A tyrosine in a loop, just past a short helix, was the landmark of this site on 4-hydroxy-4-methyl-2-oxoglutarate aldolase from Actinomycetes. Around it lay two leucines, an isoleucine and several acidic side chains, and against them sat two helices of a 77-residue minibinder. All structures here were modelled, and every effect on binding was a computed judgement of the predicted interface, never a measurement.

Target sequence: MCTFHSTPDLADTLGDYVLSCDTQFRNFGGKTKFAGRIVTVRCMEDNGLVKKLLNSPGNGKVLVVDAGGNLHTAMVGDQIAKAALDNGWKGIIVNGAIRDSEEIGQLDIAVKALGTNPRRSAKDGVGKVNERVSFGGVDFIADHTVYGDADGIVVMDEPICE

Starting binder sequence: PTLADVERAERDHRRNVKQARRNIEALAEARRRKGESEADVEENRQWYKRAFRIIIRQTKARLRRYRRAAERGEPFQ

In silico complex, binder last:
């Protein structure tokens, strides 16, 4: 279980040992502060793996979805976000689009994304789970620790939470 | 990597360790000045010390692999 620490405090205290993601995400969820161990998924216009993972026990983890910045179809909608909340996920970071943003804003979970698109993705399950994904100048590696808040995303290059 | 690259990384690590220890204490002092209770300040300070201990251990392990790759003339993974 990871305890939240503010991203500016982490940056000031740990300096070069933390990595700050430069991507300017919008915050769509009902909360902005989160911390957790990383699970990654890389997929393009197909959210079958995202749906499967977020309907599984999250155990306080954060799902990092790398859709390559593609905004043509949504990777997360309100039903998937509610499943993530109900299954104990602490947050979802989407390098891509979401939909149902008004509904997602009512859920007590952190959701960061580049933007929105009303089109749904395919659900064939094409993609890769727990491979390294990279965006915003940082690598997201499974089981490493991520912290997020209104000021951004900080990744520890180590699995430091218990 | 070259041995010079490794030696530079090792020096940077030692410098960064000293700086991070100072920064942990500075954050604790800043939180005291903001009026946080001594119990909360100490809990936060200990969290950073534990996190930093893990970082040091794993960074040293990574530097050993880096040195080994340089000594063997191999790419670093």
């Amino acid at each position: 279980m990871c305890t939240f620490h503010s991203t500016p405090d982490l940056a000031d205290t740990l300096g070069d040992y933390v990595l700050s993601c430069d991507t300017q995400f919008r915050n769509f969820g009902g909360k902005t502060k989160f911390a957790g161990r990383i699970v990654t998924v890389r997929c393009m216009e197909d959210n079958g793996l995202v749906k499967k993972l977020l309907n599984s026990p999250g155990n306080g983890k954060v799902l990092v979805v790398d859709a390559g910045g593609n905004l043509h179809t949504a990777m997360v909608g309100d039903q998937i976000a509610k499943a993530a909340l109900d299954n104990g996920w602490k947050g979802i970071i989407v390098n891509g689009a979401i939909r149902d943003s008004e509904e997602i804003g009512q859920l007590d979970i952190a959701v960061k994304a580049l933007g929105t698109n009303p089109r749904r993705s395919a659900k064939d399950g094409v993609g890769k789970v727990n491979e390294r994904v990279s965006f915003g100048g940082v690598d997201f590696i499974a089981d490493h620790t991520v912290y997020g808040d209104a000021d951004g995303i900080v990744v520890m290059d180590e699995p430091i939470c218990e | 990597p070259t041995l010079a690259d490794v030696e530079r990384a090792e020096r940077d690590h030692r410098r960064n360790v000293k700086q991070a220890r100072r920064n942990i204490e500075a954050l604790a002092e800043a939180r005291r000045r903001k009026g946080e209770s001594e119990a909360d300040v100490e809990e936060n300070r200990q969290w950073y010390k534990r996190a930093f201990r893990i970082i040091i251990r794993q960074t040293k392990a990574r530097l050993r692999r880096y040195r080994r790759a340089a000594e063997r003339g191999e790419p670093f993974q």

The binder's first helix ran past the target's D9, T13 and that tyrosine, Y17. From the second helix, W47 and Y48 covered the target's L10 and its neighbours, F52 and I55 met Y17, and I54, Q58 and R62 reached the target's C-terminal loop. Each step made one or more swaps in the baseline, the best binder so far.

Introducing A20Y, L27F and F52N into the binder sharply lowered its predicted affinity. The variant could not be placed reliably on the target, so there were no new contacts to read. Previously, A20 had grazed the target's T13, L27 had rested against D9, and F52 against Y17. Crowding by the new rings or loss of the phenylalanine could have been responsible, but the swaps could not be separated.

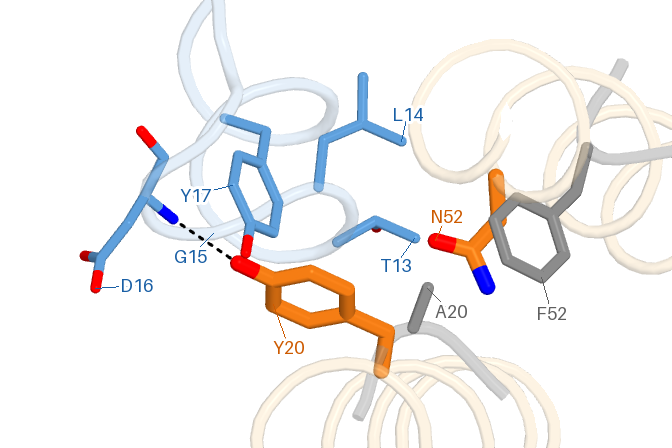
A20Y and F52N beside target residues T13 to Y17, with old side chains gray, new ones orange and the target's residues blue. Here and below, any dashes link polar atoms that lie close in one sampled model; some don't hold up in repeat predictions, and the text doesn't count them.

The I24F, R31E and I55T variant showed greatly reduced binding in the prediction, and its position on the target was uncertain. In the baseline, I24 had leaned on the target's T13, R31 had lain near D9, and I55 had touched Y17. A glutamate near an aspartate invites repulsion, and threonine offers less nonpolar surface than isoleucine, though neither effect was isolated.

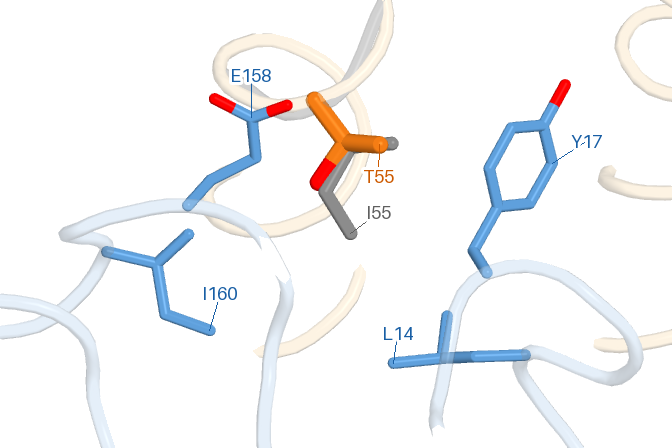
I55T, laid onto the earlier design's pose, with the target's L14, Y17, E158 and I160.

The Q58Y variant of the binder gained predicted affinity and became the baseline. On the second helix, glutamine had lain against the target's E158, whereas tyrosine covered both E158 and P159. Aromatic rings sit well against proline, which plausibly explained the gain. Further along the helix, W47 acquired a hydrogen bond to the target's H5, and Y48 one to the backbone of L10.

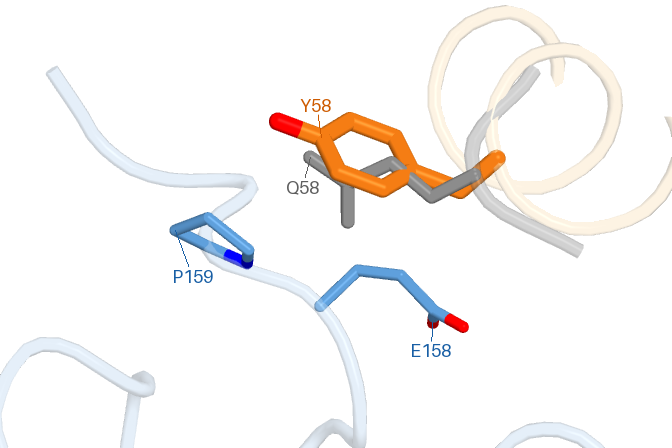
Q58Y with the target's E158 and P159.

Incorporating I55K was predicted to reduce affinity severely, leaving no dependable model of the complex. The isoleucine had nestled against the target's L14 and Y17. Because this swap came alone, the inference was fairly direct: a charged side chain suited that nonpolar patch poorly, even with acidic target residues nearby.

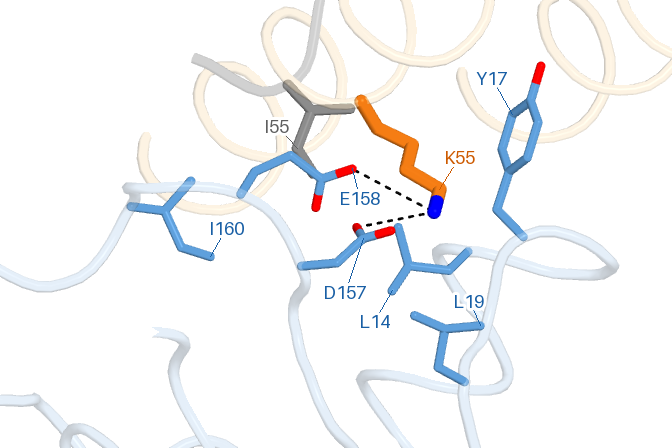
I55K among the target's L14, Y17, L19, D157, E158 and I160.

Computed binding after A20T, R31K and I55E was far worse than that of the baseline, with no trustworthy placement. A20 had only brushed the target's T13, while R31 had formed a salt bridge with D9, which lysine could in principle retain. Given the lysine result at position 55, a glutamate against the target's L14 and Y17 was the natural suspect, though the other swaps may have contributed.

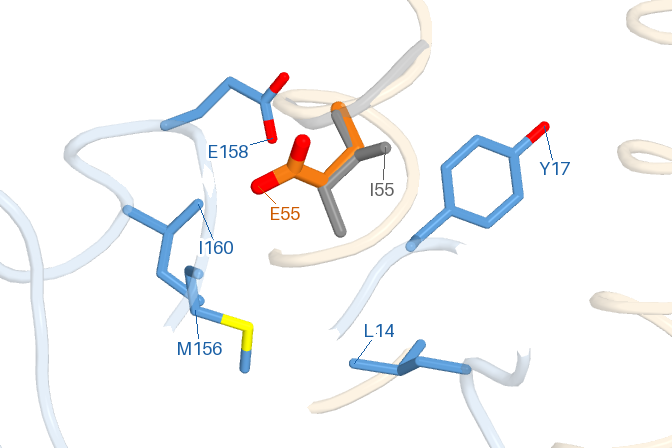
I55E, laid onto the earlier design's pose, with the target's L14, Y17, M156, E158 and I160.

Introducing N16R, Y48F and F52Y lowered predicted affinity steeply, and the binder found no convincing seat. N16 and F52 had both touched the target's Y17. Y48 had spanned the target's D9, L10, T13 and L14 and hydrogen-bonded to the L10 backbone. Phenylalanine lacks the hydroxyl for such a bond, a possible cost that could not be disentangled from the changes around Y17.

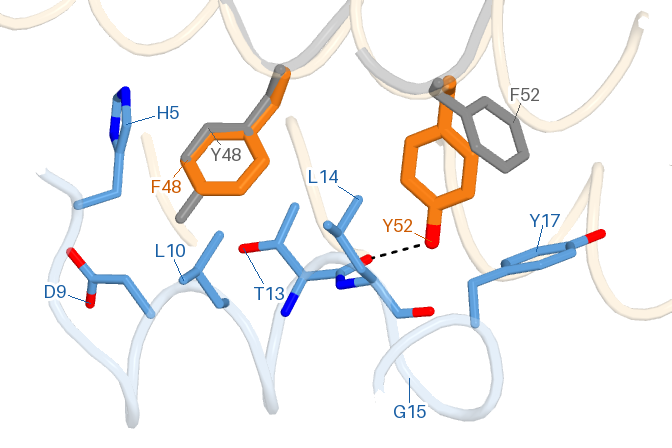
Y48F and F52Y with the target's H5, D9, L10, T13, L14, G15 and Y17.

The L27F variant showed reduced binding in the model. Leucine, on the first helix, had rested against the target's D9, but phenylalanine merely skimmed T13. The binder's N44 gained a hydrogen bond to the target's H5, while W47 lost its own and Y48 lost touch with D9. A rigid nonpolar ring apparently had little to offer this acidic edge of the site.

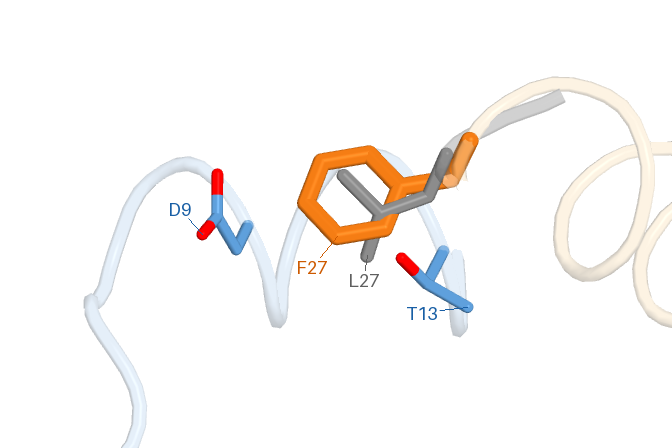
L27F with the target's D9 and T13.

The V17I, L27F and A51G variant of the binder was predicted to lose much of its affinity, and its pose was unresolved. The binder's V17 and A51 had made only glancing contact with the target's Y17 and I160, respectively. L27F alone had cost less, so the added swaps probably deepened the loss, perhaps because glycine tends to destabilize a helix.

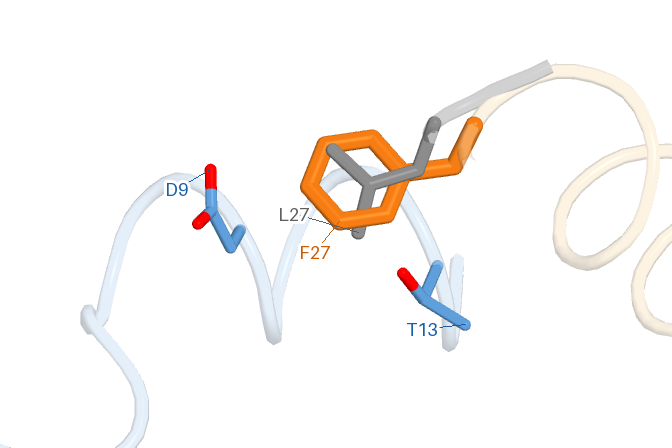
L27F, as modelled in this three-swap variant, near the target's D9 and T13.

Incorporating H13W, Y48L and A51L was expected to cut affinity heavily, and no reliable complex emerged. The binder's H13 and A51 had sat at the fringes of the target's Y17 and I160, and both became bulkier. Leucine at 48 gave up the ring and hydroxyl that had served the target's helix. Both variants lacking Y48 had now fared badly, although neither tested it alone.

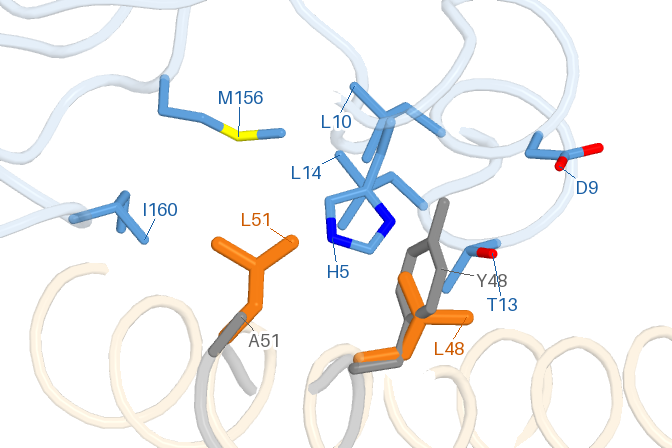
Y48L and A51L with the target's H5, D9, L10, T13, L14, M156 and I160.

Predicted binding after N44F was far worse than that of the baseline, with the binder's placement in doubt. The asparagine, on the second helix, had scarcely reached the target's H5, so lost contacts did not explain the result. A large ring may simply not have fitted there.

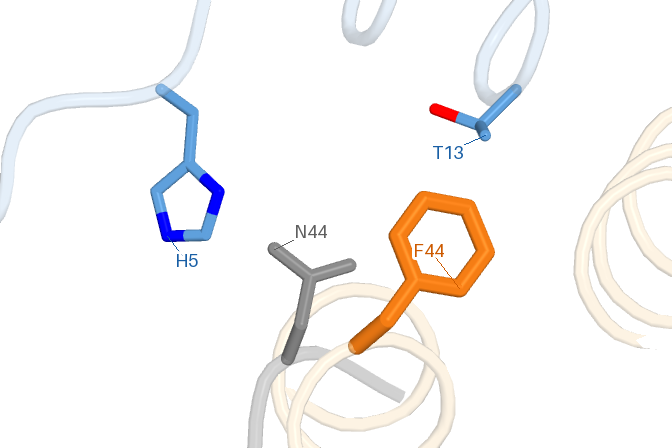
N44F with the target's H5 and T13.

Introducing V17R, L27R and Q77D raised predicted affinity markedly, and all three swaps entered the baseline. Where leucine had only leaned on the target's D9, R27 formed salt bridges with D9 and D12 and a hydrogen bond to T13. The binder's R17 made a backbone hydrogen bond with the target's Y17, which valine had hardly reached, and the terminal D77 came just within reach of the target's R132.

Elsewhere, the binder's H13 gained a backbone hydrogen bond with Y17, A20 settled against that ring, and Y48 bonded to D9, while W47 lost its bond to H5 and F52 drew back from Y17. Arginine facing aspartates was an appealing explanation, but no single swap could claim the credit.

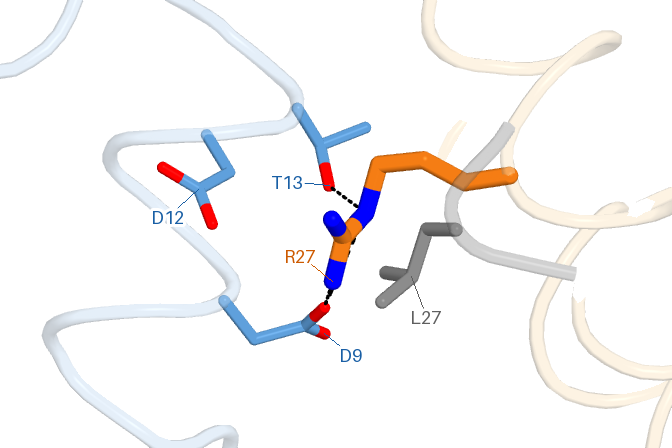
L27R with the target's D9, D12 and T13.

The A20V variant showed essentially unchanged predicted binding and was not kept. Alanine had touched the target's Y17, and valine reached L14 as well, while the binder's H13 and F52 also closed against Y17. There was evidently room for a small branched side chain, but more contact did not by itself improve the outcome.

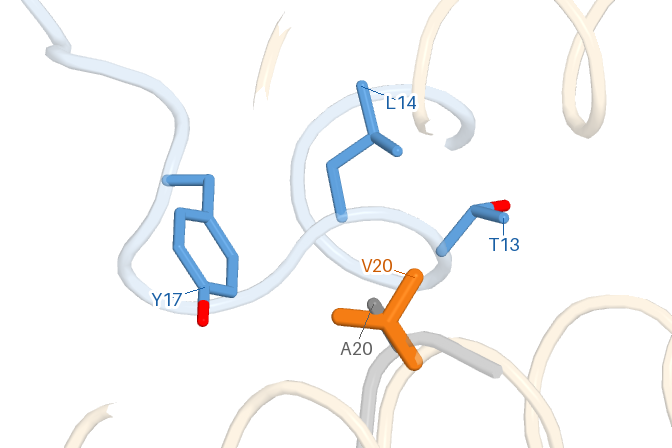
A20V with the target's T13, L14 and Y17.

The R27F, Y58F and R62N variant of the binder lost affinity in the prediction. F27 lay against the target's D12 and T13 without arginine's salt bridges or hydrogen bond. F58 kept contact with E158 but not P159, and N62 could not replace the salt bridge from R62 to E158. The binder's A51 gained contact with I160, but Y48 let go of D9 and I55 of E158. Removing positive charges opposite an acidic surface was a plausible cause, though unproven.

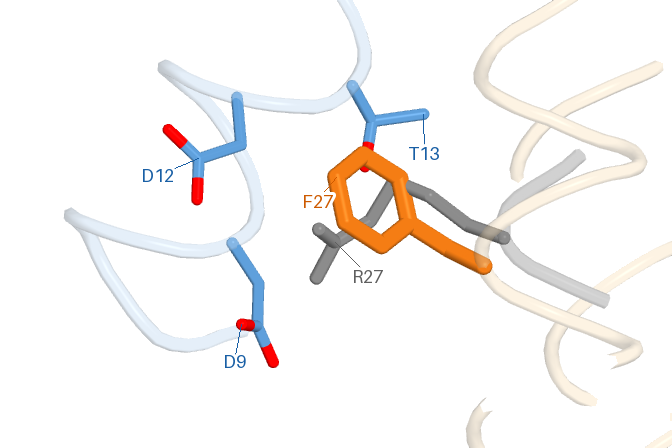
R27F with the target's D9, D12 and T13.

Incorporating A20V, N44D and F52L was predicted to boost affinity, and this variant became the baseline. V20 again touched the target's L14 and Y17. D44 stayed marginally in contact with H5, and L52, like the phenylalanine before it, just grazed Y17. The binder's R27 actually lost its contacts with D12 and its hydrogen bond to T13, so the contacts did not explain the gain. Since A20V alone had been neutral, the benefit presumably needed one or both of the other swaps.

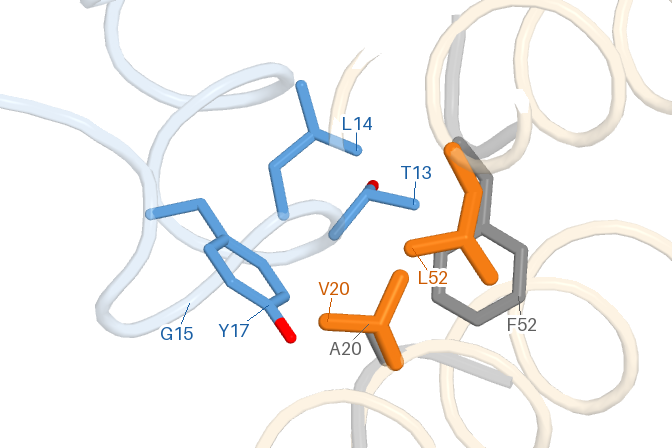
A20V and F52L with the target's T13, L14, G15 and Y17.

Computed binding after R17E was on par with that of the baseline, which kept its arginine. Both residues made the backbone hydrogen bond with the target's Y17. Tolerance of a full charge reversal suggested that charge mattered little at this binder position.

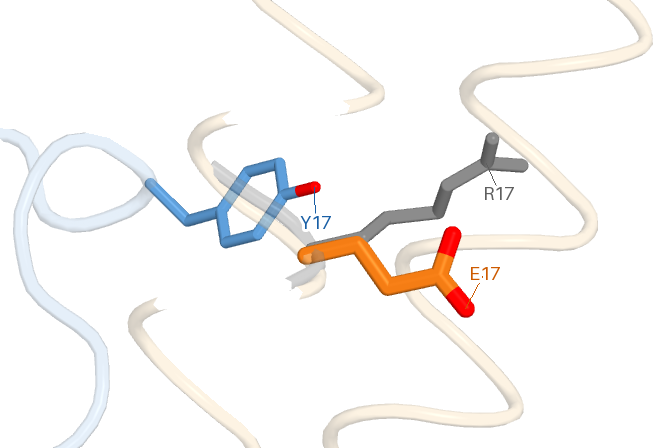
The binder's R17E beside the target's Y17.

Introducing H13I, R17W and Y58H lowered predicted affinity. The binder's I13 kept the backbone hydrogen bond with the target's Y17 but lost the additional bond histidine had made, while W17 lay against Y17 and hydrogen-bonded to it. H58 still touched E158 and P159, yet the binder's I55 slipped from L14 and E158, and R62 lost its salt bridge. The smaller ring may have supported that end of the helix less well, but it was not tested alone.

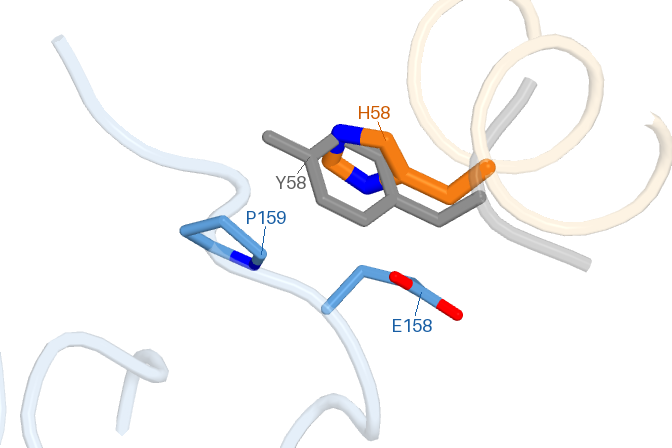
Y58H with the target's E158 and P159.

The best design overall therefore carried V17R, A20V, L27R, N44D, F52L, Y58 in place of Q58, and Q77D. Its predicted binding was far better than that of the starting binder, and its interface was modelled with confidence.

Final binder sequence: PTLADVERAERDHRRNRKQVRRNIEARAEARRRKGESEADVEEDRQWYKRALRIIIRYTKARLRRYRRAAERGEPFD

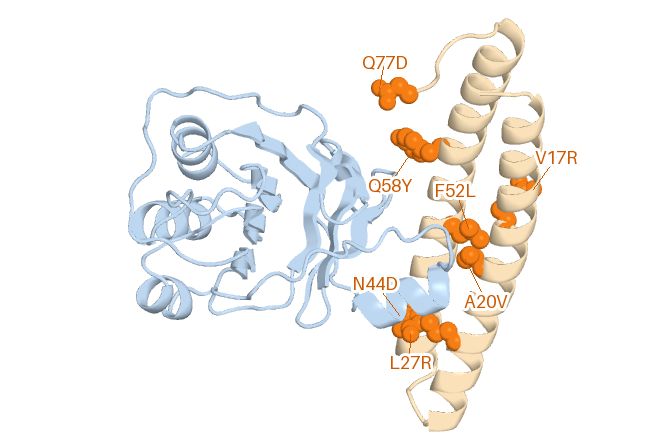
The whole final complex, with the target pale blue, the binder pale orange and side chains that differ from the start as orange spheres.

For this target, the predictions favored a nonpolar centre with complementary charges around it. At the centre, the binder's I55 met the target's L14 and Y17, joined by a small side chain, alanine or valine, at 20. W47 and Y48 covered the surface around the target's L10, and I54 met I160. Tyrosine at 58, lying over E158 and P159, was the one gain traced to a single swap. Around the rim, the favored design paired R27 with the target's D9, R62 with E158 and D77 with R132. Its H13 hydrogen-bonded to the target's Y17 and its N23 to the backbone of D12 and T13, while binder position 17 accepted either charge.

The predictions argued most clearly against lysine at 55 and phenylalanine at 27 or 44. With less certainty, because those swaps came in groups, they also disfavored other polar residues at 55 and any replacement tried for Y48, Y58 or R62.